Mutating a minibinder against a MaoC-like domain-containing protein

The target is a MaoC-like domain-containing protein from Hyphomicrobiales.

Target sequence: MSGEIKIGDKLPETVIGPFDAEALARYAEVSGDDNPLHLDDALAARIGLAAPPVHGMKLLAAFEPMLKGWRKDLRLVGLSAKFIQPILRGETVTLSGRVLRASDDEVFVRLFAHGAARTPGVIGEATLRRGTRS

Starting binder sequence: GVTVEQLMRAAREGMERVLREMAGLPADEQVRSFNAIAARLTRIAVAEGLSNEDVIELLLFQENLQIEMVNELRRRAQ

Folding the sequences together gives this model.
């Protein structure tokens, strides 16, 4: 029934992007992350990438709407990740996750972001707290 | 010359210095300083002609380091 969360539960997959150059430029302006690797097509090509990589922190932030959409009764209190490989501009990004621990007051989930590669570009984790009133 | 290991060390030292010297300033200002350091070191890596693999390795290292720094800011705010 609603409210019951168990170890092993899979979160609904969420598809985001693909992001275009304007989206990355806007993110750079808002965040202050103007690292040219994300913005300069010629530089990305020179270092062997088919396109500029999406900012890792932008990908991490994308988990937040996914989590809010999964369970509105849970409050996000911690969100972190490890960046494993670039996910490139123009790639469709699939966000996924599963519950690793669930208790009366906390839910801990493992998160993944996949671009075009079979292995994830981002492996994340989130801690959520159960609702304040029931 | 300049190695990717030297740039990684410079990134860590620089971001740790931000945490010390900008302590008490808004978190978003500290995060912008982390971003500026990462962008500068990437420009140096390219200018010094580091290999494609090294430039990508530096990118991933710096993004992972920035998460570590943001988590430390979050911990200090508690």

All structures and binding effects here are computed predictions rather than experimental observations.

The first mutant is E63->Q, and its predicted grip on the target neither tightens nor loosens. In the binder's third helix, E63 hydrogen bonds to the backbone of target G56 and rests against target F83. Glutamine does both as well, which suggests that reach and hydrogen bonding matter more here than the negative charge. The starting sequence remains the best design so far.

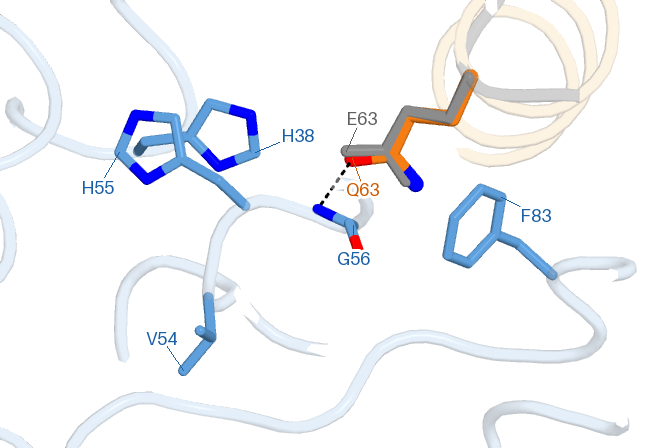
E63->Q near target H38, G56 and F83, with the old side chain in gray, the new one in orange and target residues in blue. Each close-up shows one of several predicted models, with close polar atoms joined by dashes; a bond that most other predictions lack is treated as absent in the text.

The R74->N mutant's predicted binding parallels that of the best design so far. R74, farther along the third helix, only grazes target L79, and asparagine makes no lasting contact. There seems to be little to lose at this edge of the site. R74 stays.

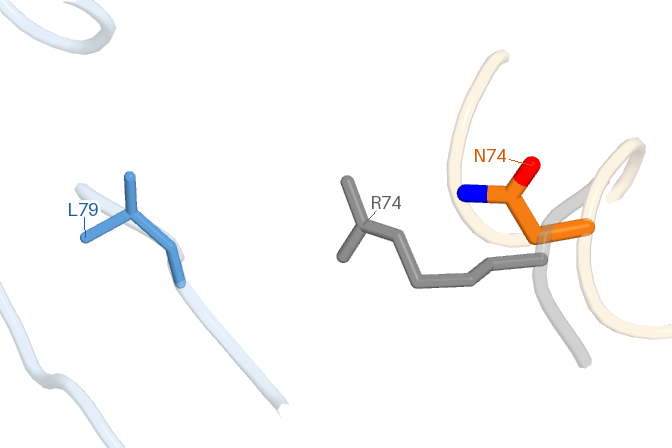
R74->N with target L79.

When I56->T is introduced, predicted binding declines. I56, on the third helix, lies against L49 and P86 in the target's loops, while threonine reaches only P86. Both side chains branch at the beta carbon, but threonine is shorter and carries a hydroxyl, so it is probably a poorer match for these nonpolar neighbors. I56 is retained.

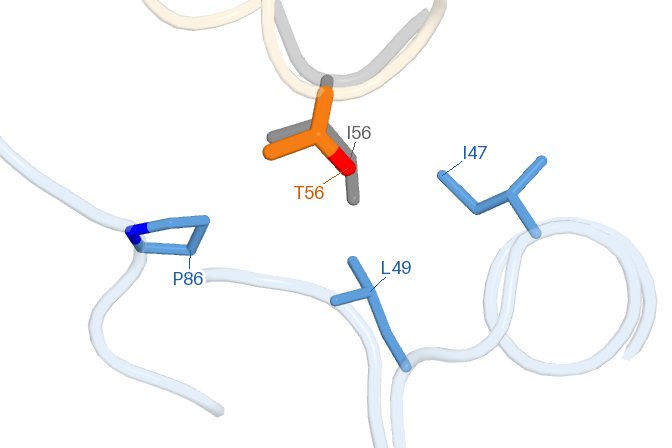
I56->T among target I47, L49 and P86.

Together, V31->I and N35->L make for a better predicted binder. Both are in the binder's second helix, where position 31 has no persistent target contact before or after. At 35, leucine gives up asparagine's hydrogen bond to the backbone of target S31 but still lies against target G32 and D33. Elsewhere, binder L59 picks up target H38, and binder E63 ends up near the like-charged target D33.

Leucine may cover that loop at a lower cost in displaced water, but neither mutation is tested alone, so the credit belongs to the pair. This becomes the best design so far.

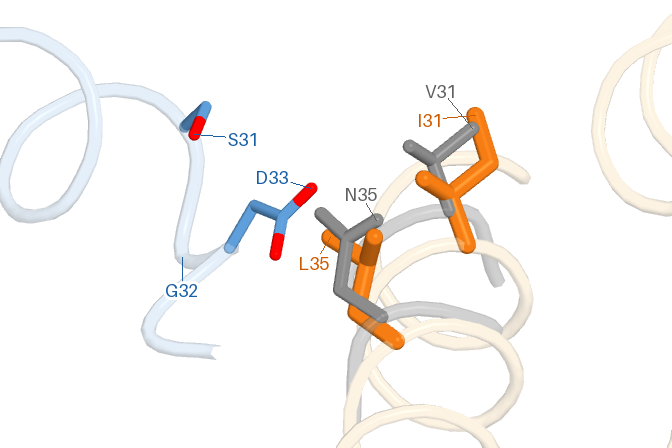
V31->I and N35->L with target S31, G32 and D33.

For L59->Y, the prediction is probable impairment. L59, on the third helix, nestles against target L37, H38 and P53. Tyrosine keeps these, reaches target P86 and hydrogen bonds to the backbone of target V54, so the contacts alone don't explain the decline. One possibility is that accommodating its hydroxyl costs more than the new bond repays. L59 stays.

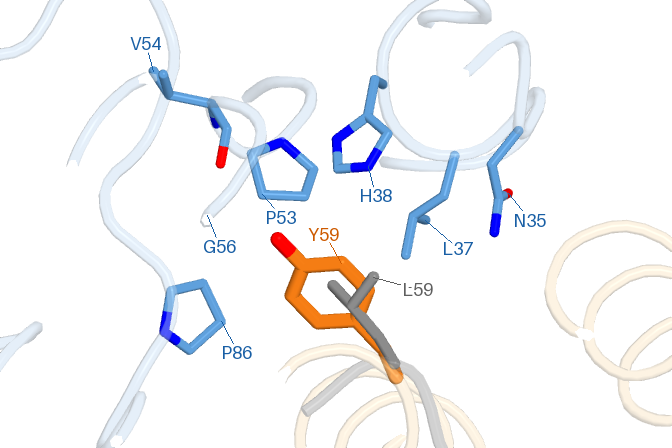
L59->Y with target L37, H38, P53, V54 and P86.

With L60->Y, the modelled grip on the target loosens. The binder's L60 lies along target F83, I84, Q85 and P86, where a strand runs into a loop. Tyrosine touches the same stretch, but neighboring binder L59 loses target P53. The larger ring may be nudging the helix out of its close fit, and the mutation is dropped.

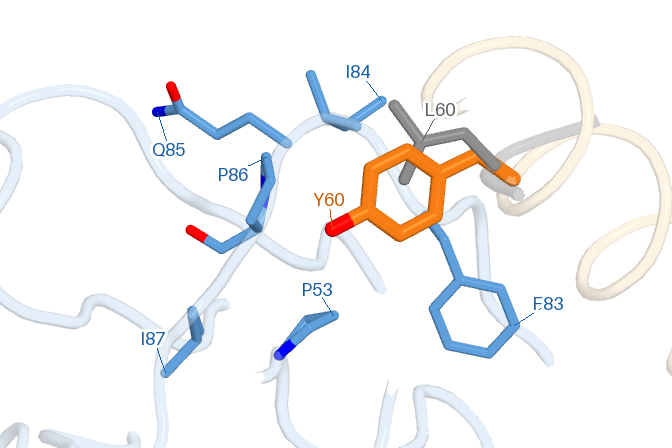
L60->Y beside target P53, F83, I84, Q85 and P86.

The E63->I mutant is predicted to underperform the best design so far by a wide margin. In that design, E63 hydrogen bonds to target H38 as well as the G56 backbone. Isoleucine touches target G56 and F83 but can form neither bond. Binder L35, L59 and I67 also lose target G32, H38 and M57, respectively, although I67 gains the target's L60.

The likely lesson is that covering polar groups without giving them a partner is expensive, even when doing so removes the repulsion from target D33. E63 is kept.

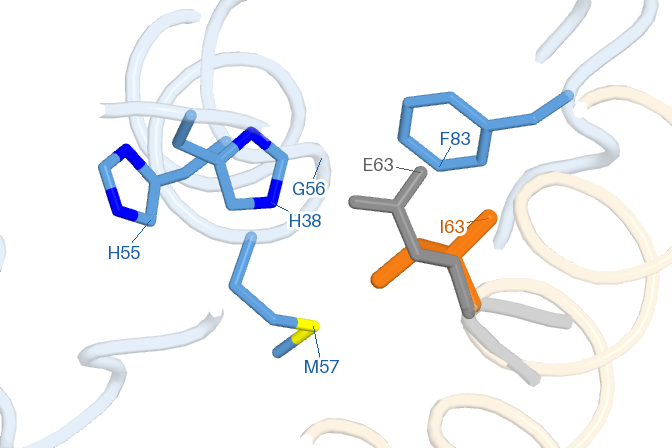
E63->I near target H38, G56, M57 and F83.

When L35->V and I67->V are introduced together, predicted binding holds steady. V35 keeps target D33 but loses G32, and V67, on the third helix, keeps target F83 but loses M57. Binder L59 also leaves target H38, while E63 is no longer close to target D33. Less repulsion might offset the thinner packing, though this mutant can't separate those effects. Neither mutation is carried forward.

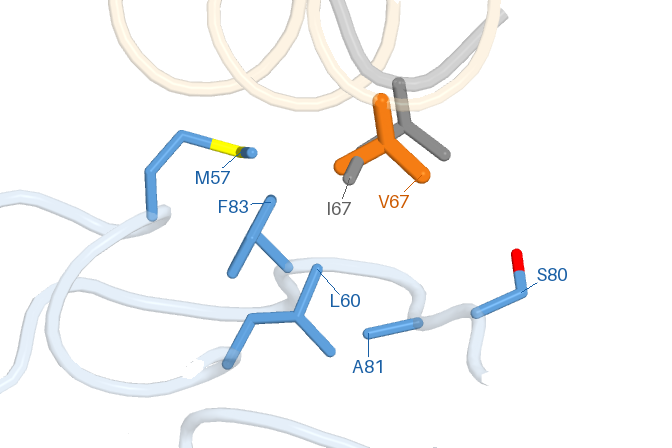
I67->V, from the mutant that also carries L35->V, with target M57, L60, A81 and F83.

Against the target, I67->L makes for a better predicted binder. In the best design so far, I67 touches target M57 and F83. Leucine keeps both and extends to the target's L60, S80 and A81, spanning a largely nonpolar patch between a helix and a strand. The two side chains are isomers, so shape is the likely explanation: leucine branches farther from the backbone, and it also sits more comfortably in a helix. L67 joins I31 and L35 in the new best design so far.

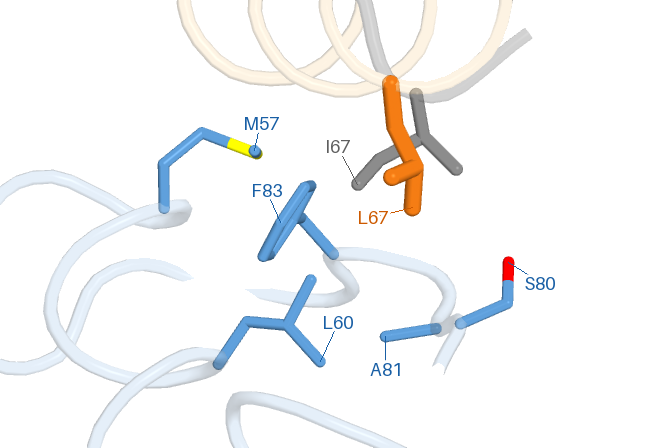
I67->L among target M57, L60, S80, A81 and F83.

Pairing L59->A with L60->K gives probable impairment, and the predicted drop is large. Alanine merely brushes target L37, where leucine covered L37, H38 and P53. Lysine touches target I84 and hydrogen bonds to its backbone, but loses target F83 and Q85. The new bond apparently cannot replace the packing of these adjacent leucines, although the blame can't be divided between the mutations. Both leucines stay.

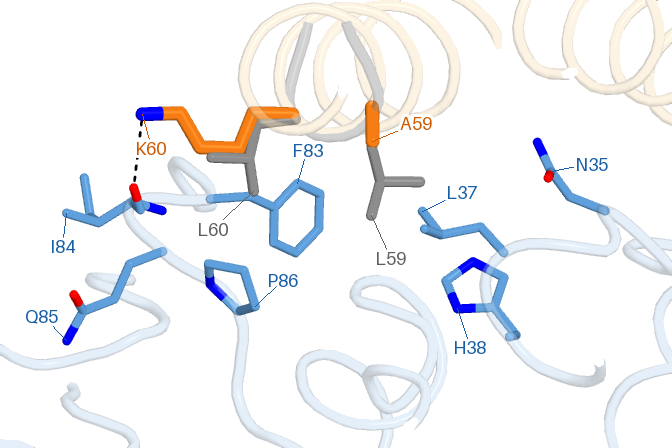
L59->A and L60->K with target L37, H38, F83, I84 and Q85.

The predicted grip of the E63->N mutant loosens sharply. Asparagine still touches target F83 and avoids the like-charge contact with D33, but the hydrogen bond to the G56 backbone is gone, and binder L59 loses target H38. Glutamine, with the same amide on a longer chain, kept that bond in the starting design. Being polar therefore seems insufficient without the length to reach the target's backbone. E63 stays.

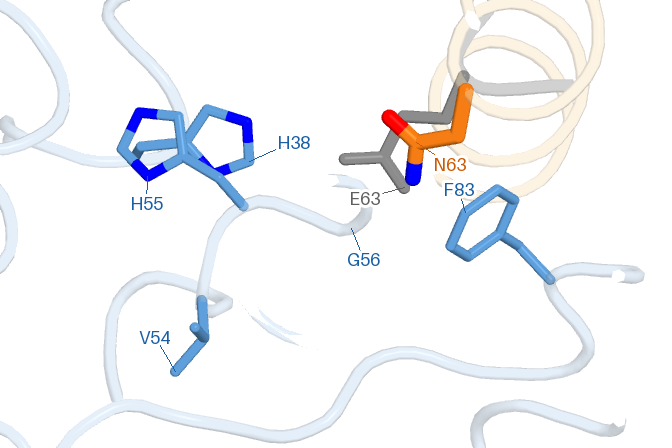
E63->N near target H38, G56 and F83.

The L59->F mutant's computed binding is on a par with the best design so far. Phenylalanine meets target L37, H38 and P53 just as leucine does. There is evidently room for a ring, which points to the hydroxyl as tyrosine's problem, though the two were tested in slightly different backgrounds. With nothing gained, L59 remains.

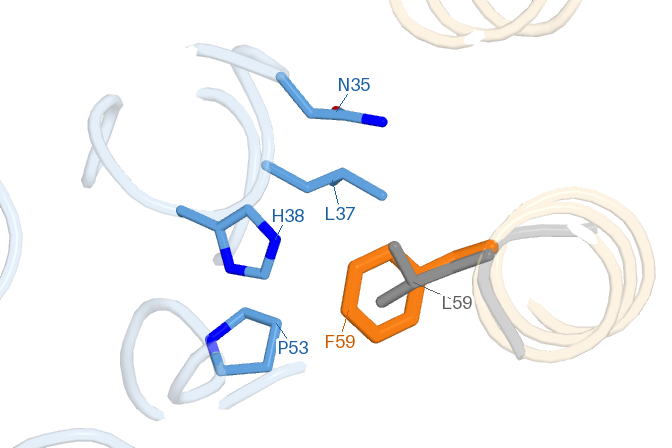
L59->F against target L37, H38 and P53.

When T42->S is introduced, modelled binding holds steady. T42, on the second helix, both hydrogen bonds to and packs against the target's N35. Serine keeps the bond and loses the packing, while binder V55 gains target L37. Threonine's methyl group looks dispensable, but the mutation offers no advantage and is not kept.

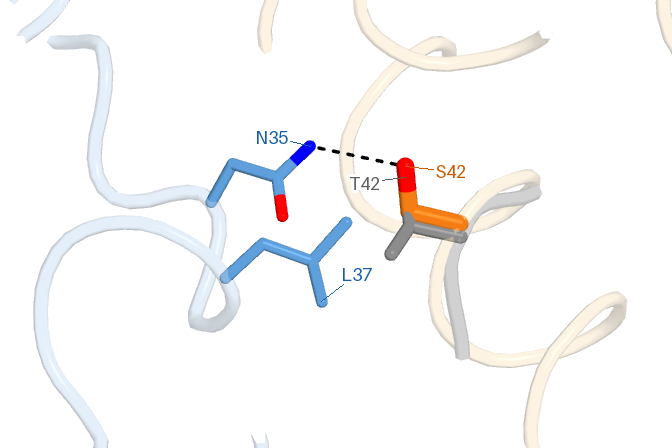
T42->S with target N35 and L37.

L60->F makes for a worse predicted binder. Phenylalanine keeps target F83, I84 and Q85 and adds P86, but binder L59 loses target P53 and binder A39 loses target N35. Tyrosine at this position also separated L59 from P53, so ring bulk is a plausible cause in both cases. The binder keeps L60.

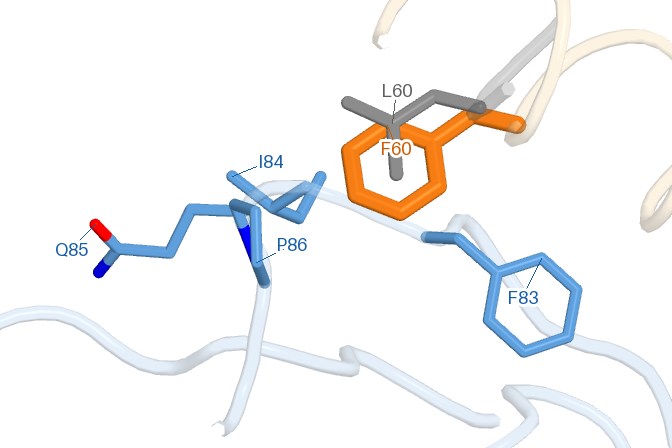
L60->F along target F83, I84, Q85 and P86.

For L35->Y with N52->E, the prediction is a probable wash. Tyrosine covers target G32 and D33 as leucine does. On the third helix, E52 loses asparagine's hydrogen bond to the backbone of target I47 but lies against I47 and G48. Binder V46 gains target I47, binder L59 loses H38, and binder R32 loses both its contact with target G32 and its bond to the V30 backbone. These shifts may be minor or may cancel out, and neither mutation is adopted.

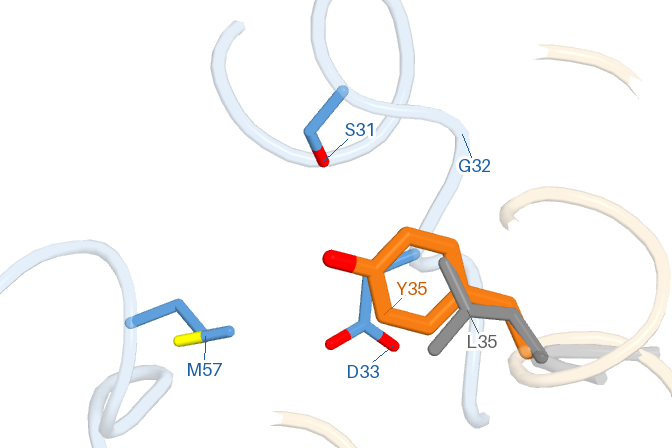
L35->Y, from the mutant that also carries N52->E, with target S31, G32, D33 and M57.

With L60->I and L67->Y together, the predicted grip loosens. I60 keeps leucine's contacts and adds target P86. Y67 still touches the target's M57, L60, S80 and A81 and hydrogen bonds to the L79 backbone, but it loses F83, and binder L59 loses target H38. Tyrosine may fit the patch poorly, or isoleucine's branching may disturb the helix; the pair doesn't tell us which. Both are dropped.

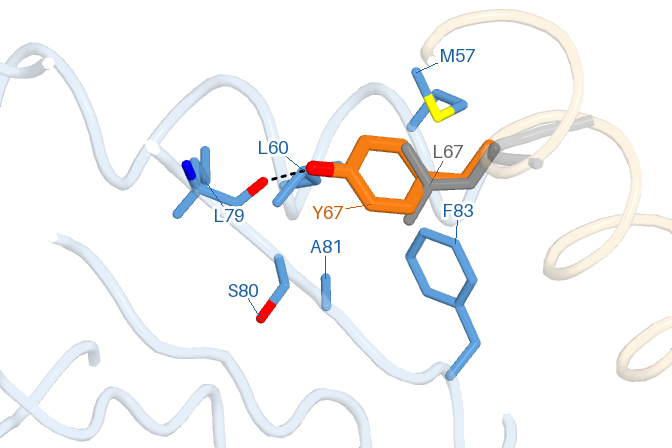
L67->Y, from the mutant that also carries L60->I, with target M57, L60, L79, S80, A81 and F83.

The mutant with A39->S and N52->P roughly matches the best design so far in predicted binding. On the second helix, alanine's contact with target N35 becomes serine's faint brush with D34, N35 and P36. Proline stays against target I47 without the hydrogen bond. Binder V55 gains target L37, and binder R32 again loses target V30 and G32. Proline is probably tolerated because position 52 lies near the start of its helix, where it does least harm. A39 and N52 stay.

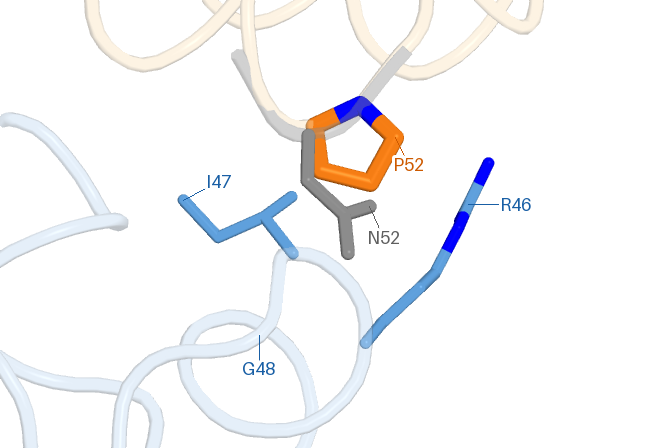
N52->P, from the mutant that also carries A39->S, with target R46, I47 and G48.

When V46->L and N52->Q are introduced, predicted binding is essentially unchanged. L46, on the second helix, keeps valine's contact with target L43 but lacks the backbone hydrogen bond to target R46. Q52 bonds to the backbones of target I47 and G48 and touches I47 and L49. The gains at 52 may balance the loss at 46, or these bonds may be worth little in competition with water. Neither mutation is kept.

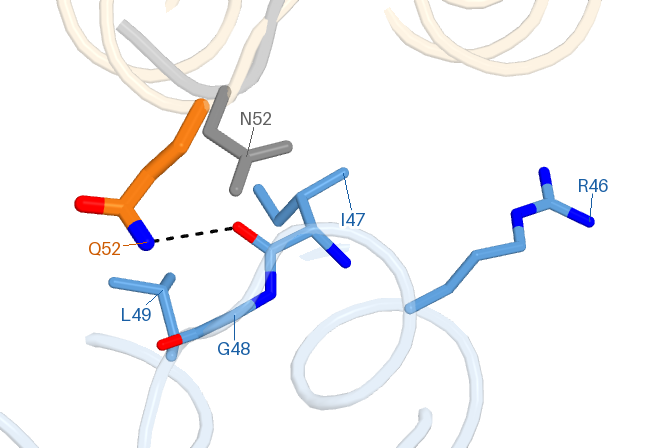
N52->Q, from the mutant that also carries V46->L, with target R46, I47, G48 and L49.

Against the target, R43->E makes for an unchanged binder in the predictions. R43, on the second helix, leans on target P36, which glutamate only skims. Neither has a charged partner on the target, which may be why reversing the charge matters so little. R43 stays.

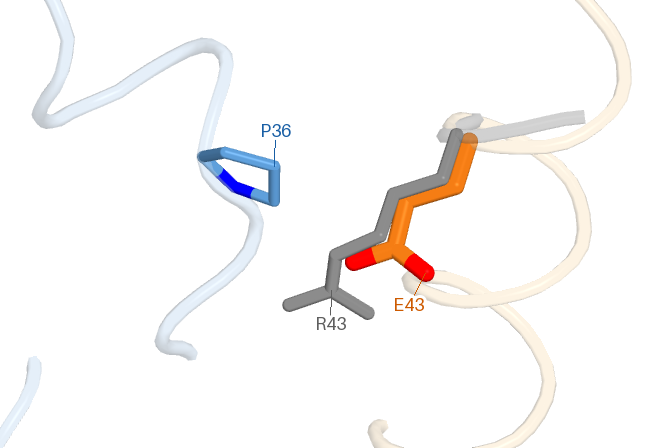
R43->E beside target P36.

The best design overall carries V31->I, N35->L and I67->L. It is predicted to bind better than the starting design, and its interface is modelled with confidence.

Final binder sequence: GVTVEQLMRAAREGMERVLREMAGLPADEQIRSFLAIAARLTRIAVAEGLSNEDVIELLLFQENLQLEMVNELRRRAQ

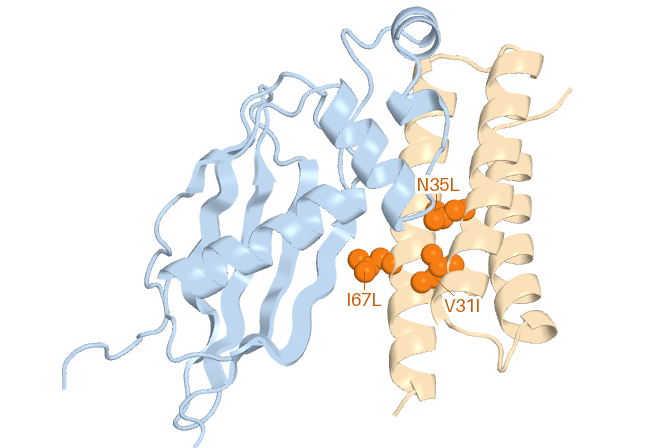
The final complex, with the target in pale blue, the binder in pale orange and the side chains that differ from the start as orange spheres.

For this target, the predictions favor a well-fitted nonpolar face on the binder's third helix, with a polar anchor inside it. That means isoleucine at 56 against target L49 and P86, leucine or phenylalanine at 59 against target L37, H38 and P53, leucine at 60 along target F83 to Q85, and leucine at 67 between target M57 and the strand bearing F83. Position 63 needs to hydrogen bond to the target's G56 backbone, as glutamate and glutamine can. On the second helix, I31 and L35 are favored as a pair, while binder positions 39, 42, 43, 46, 52 and 74 tolerate the substitutions tried, some only tested in pairs.

The predictions argue against threonine at 56, tyrosine at 59, aromatic rings at 60, and a short or nonpolar side chain at 63, as well as the combinations A59 with K60 and I60 with Y67. An extra hydrogen bond is not enough reason to keep a mutation here, since several mutants gain one and are still predicted to bind no better, or worse.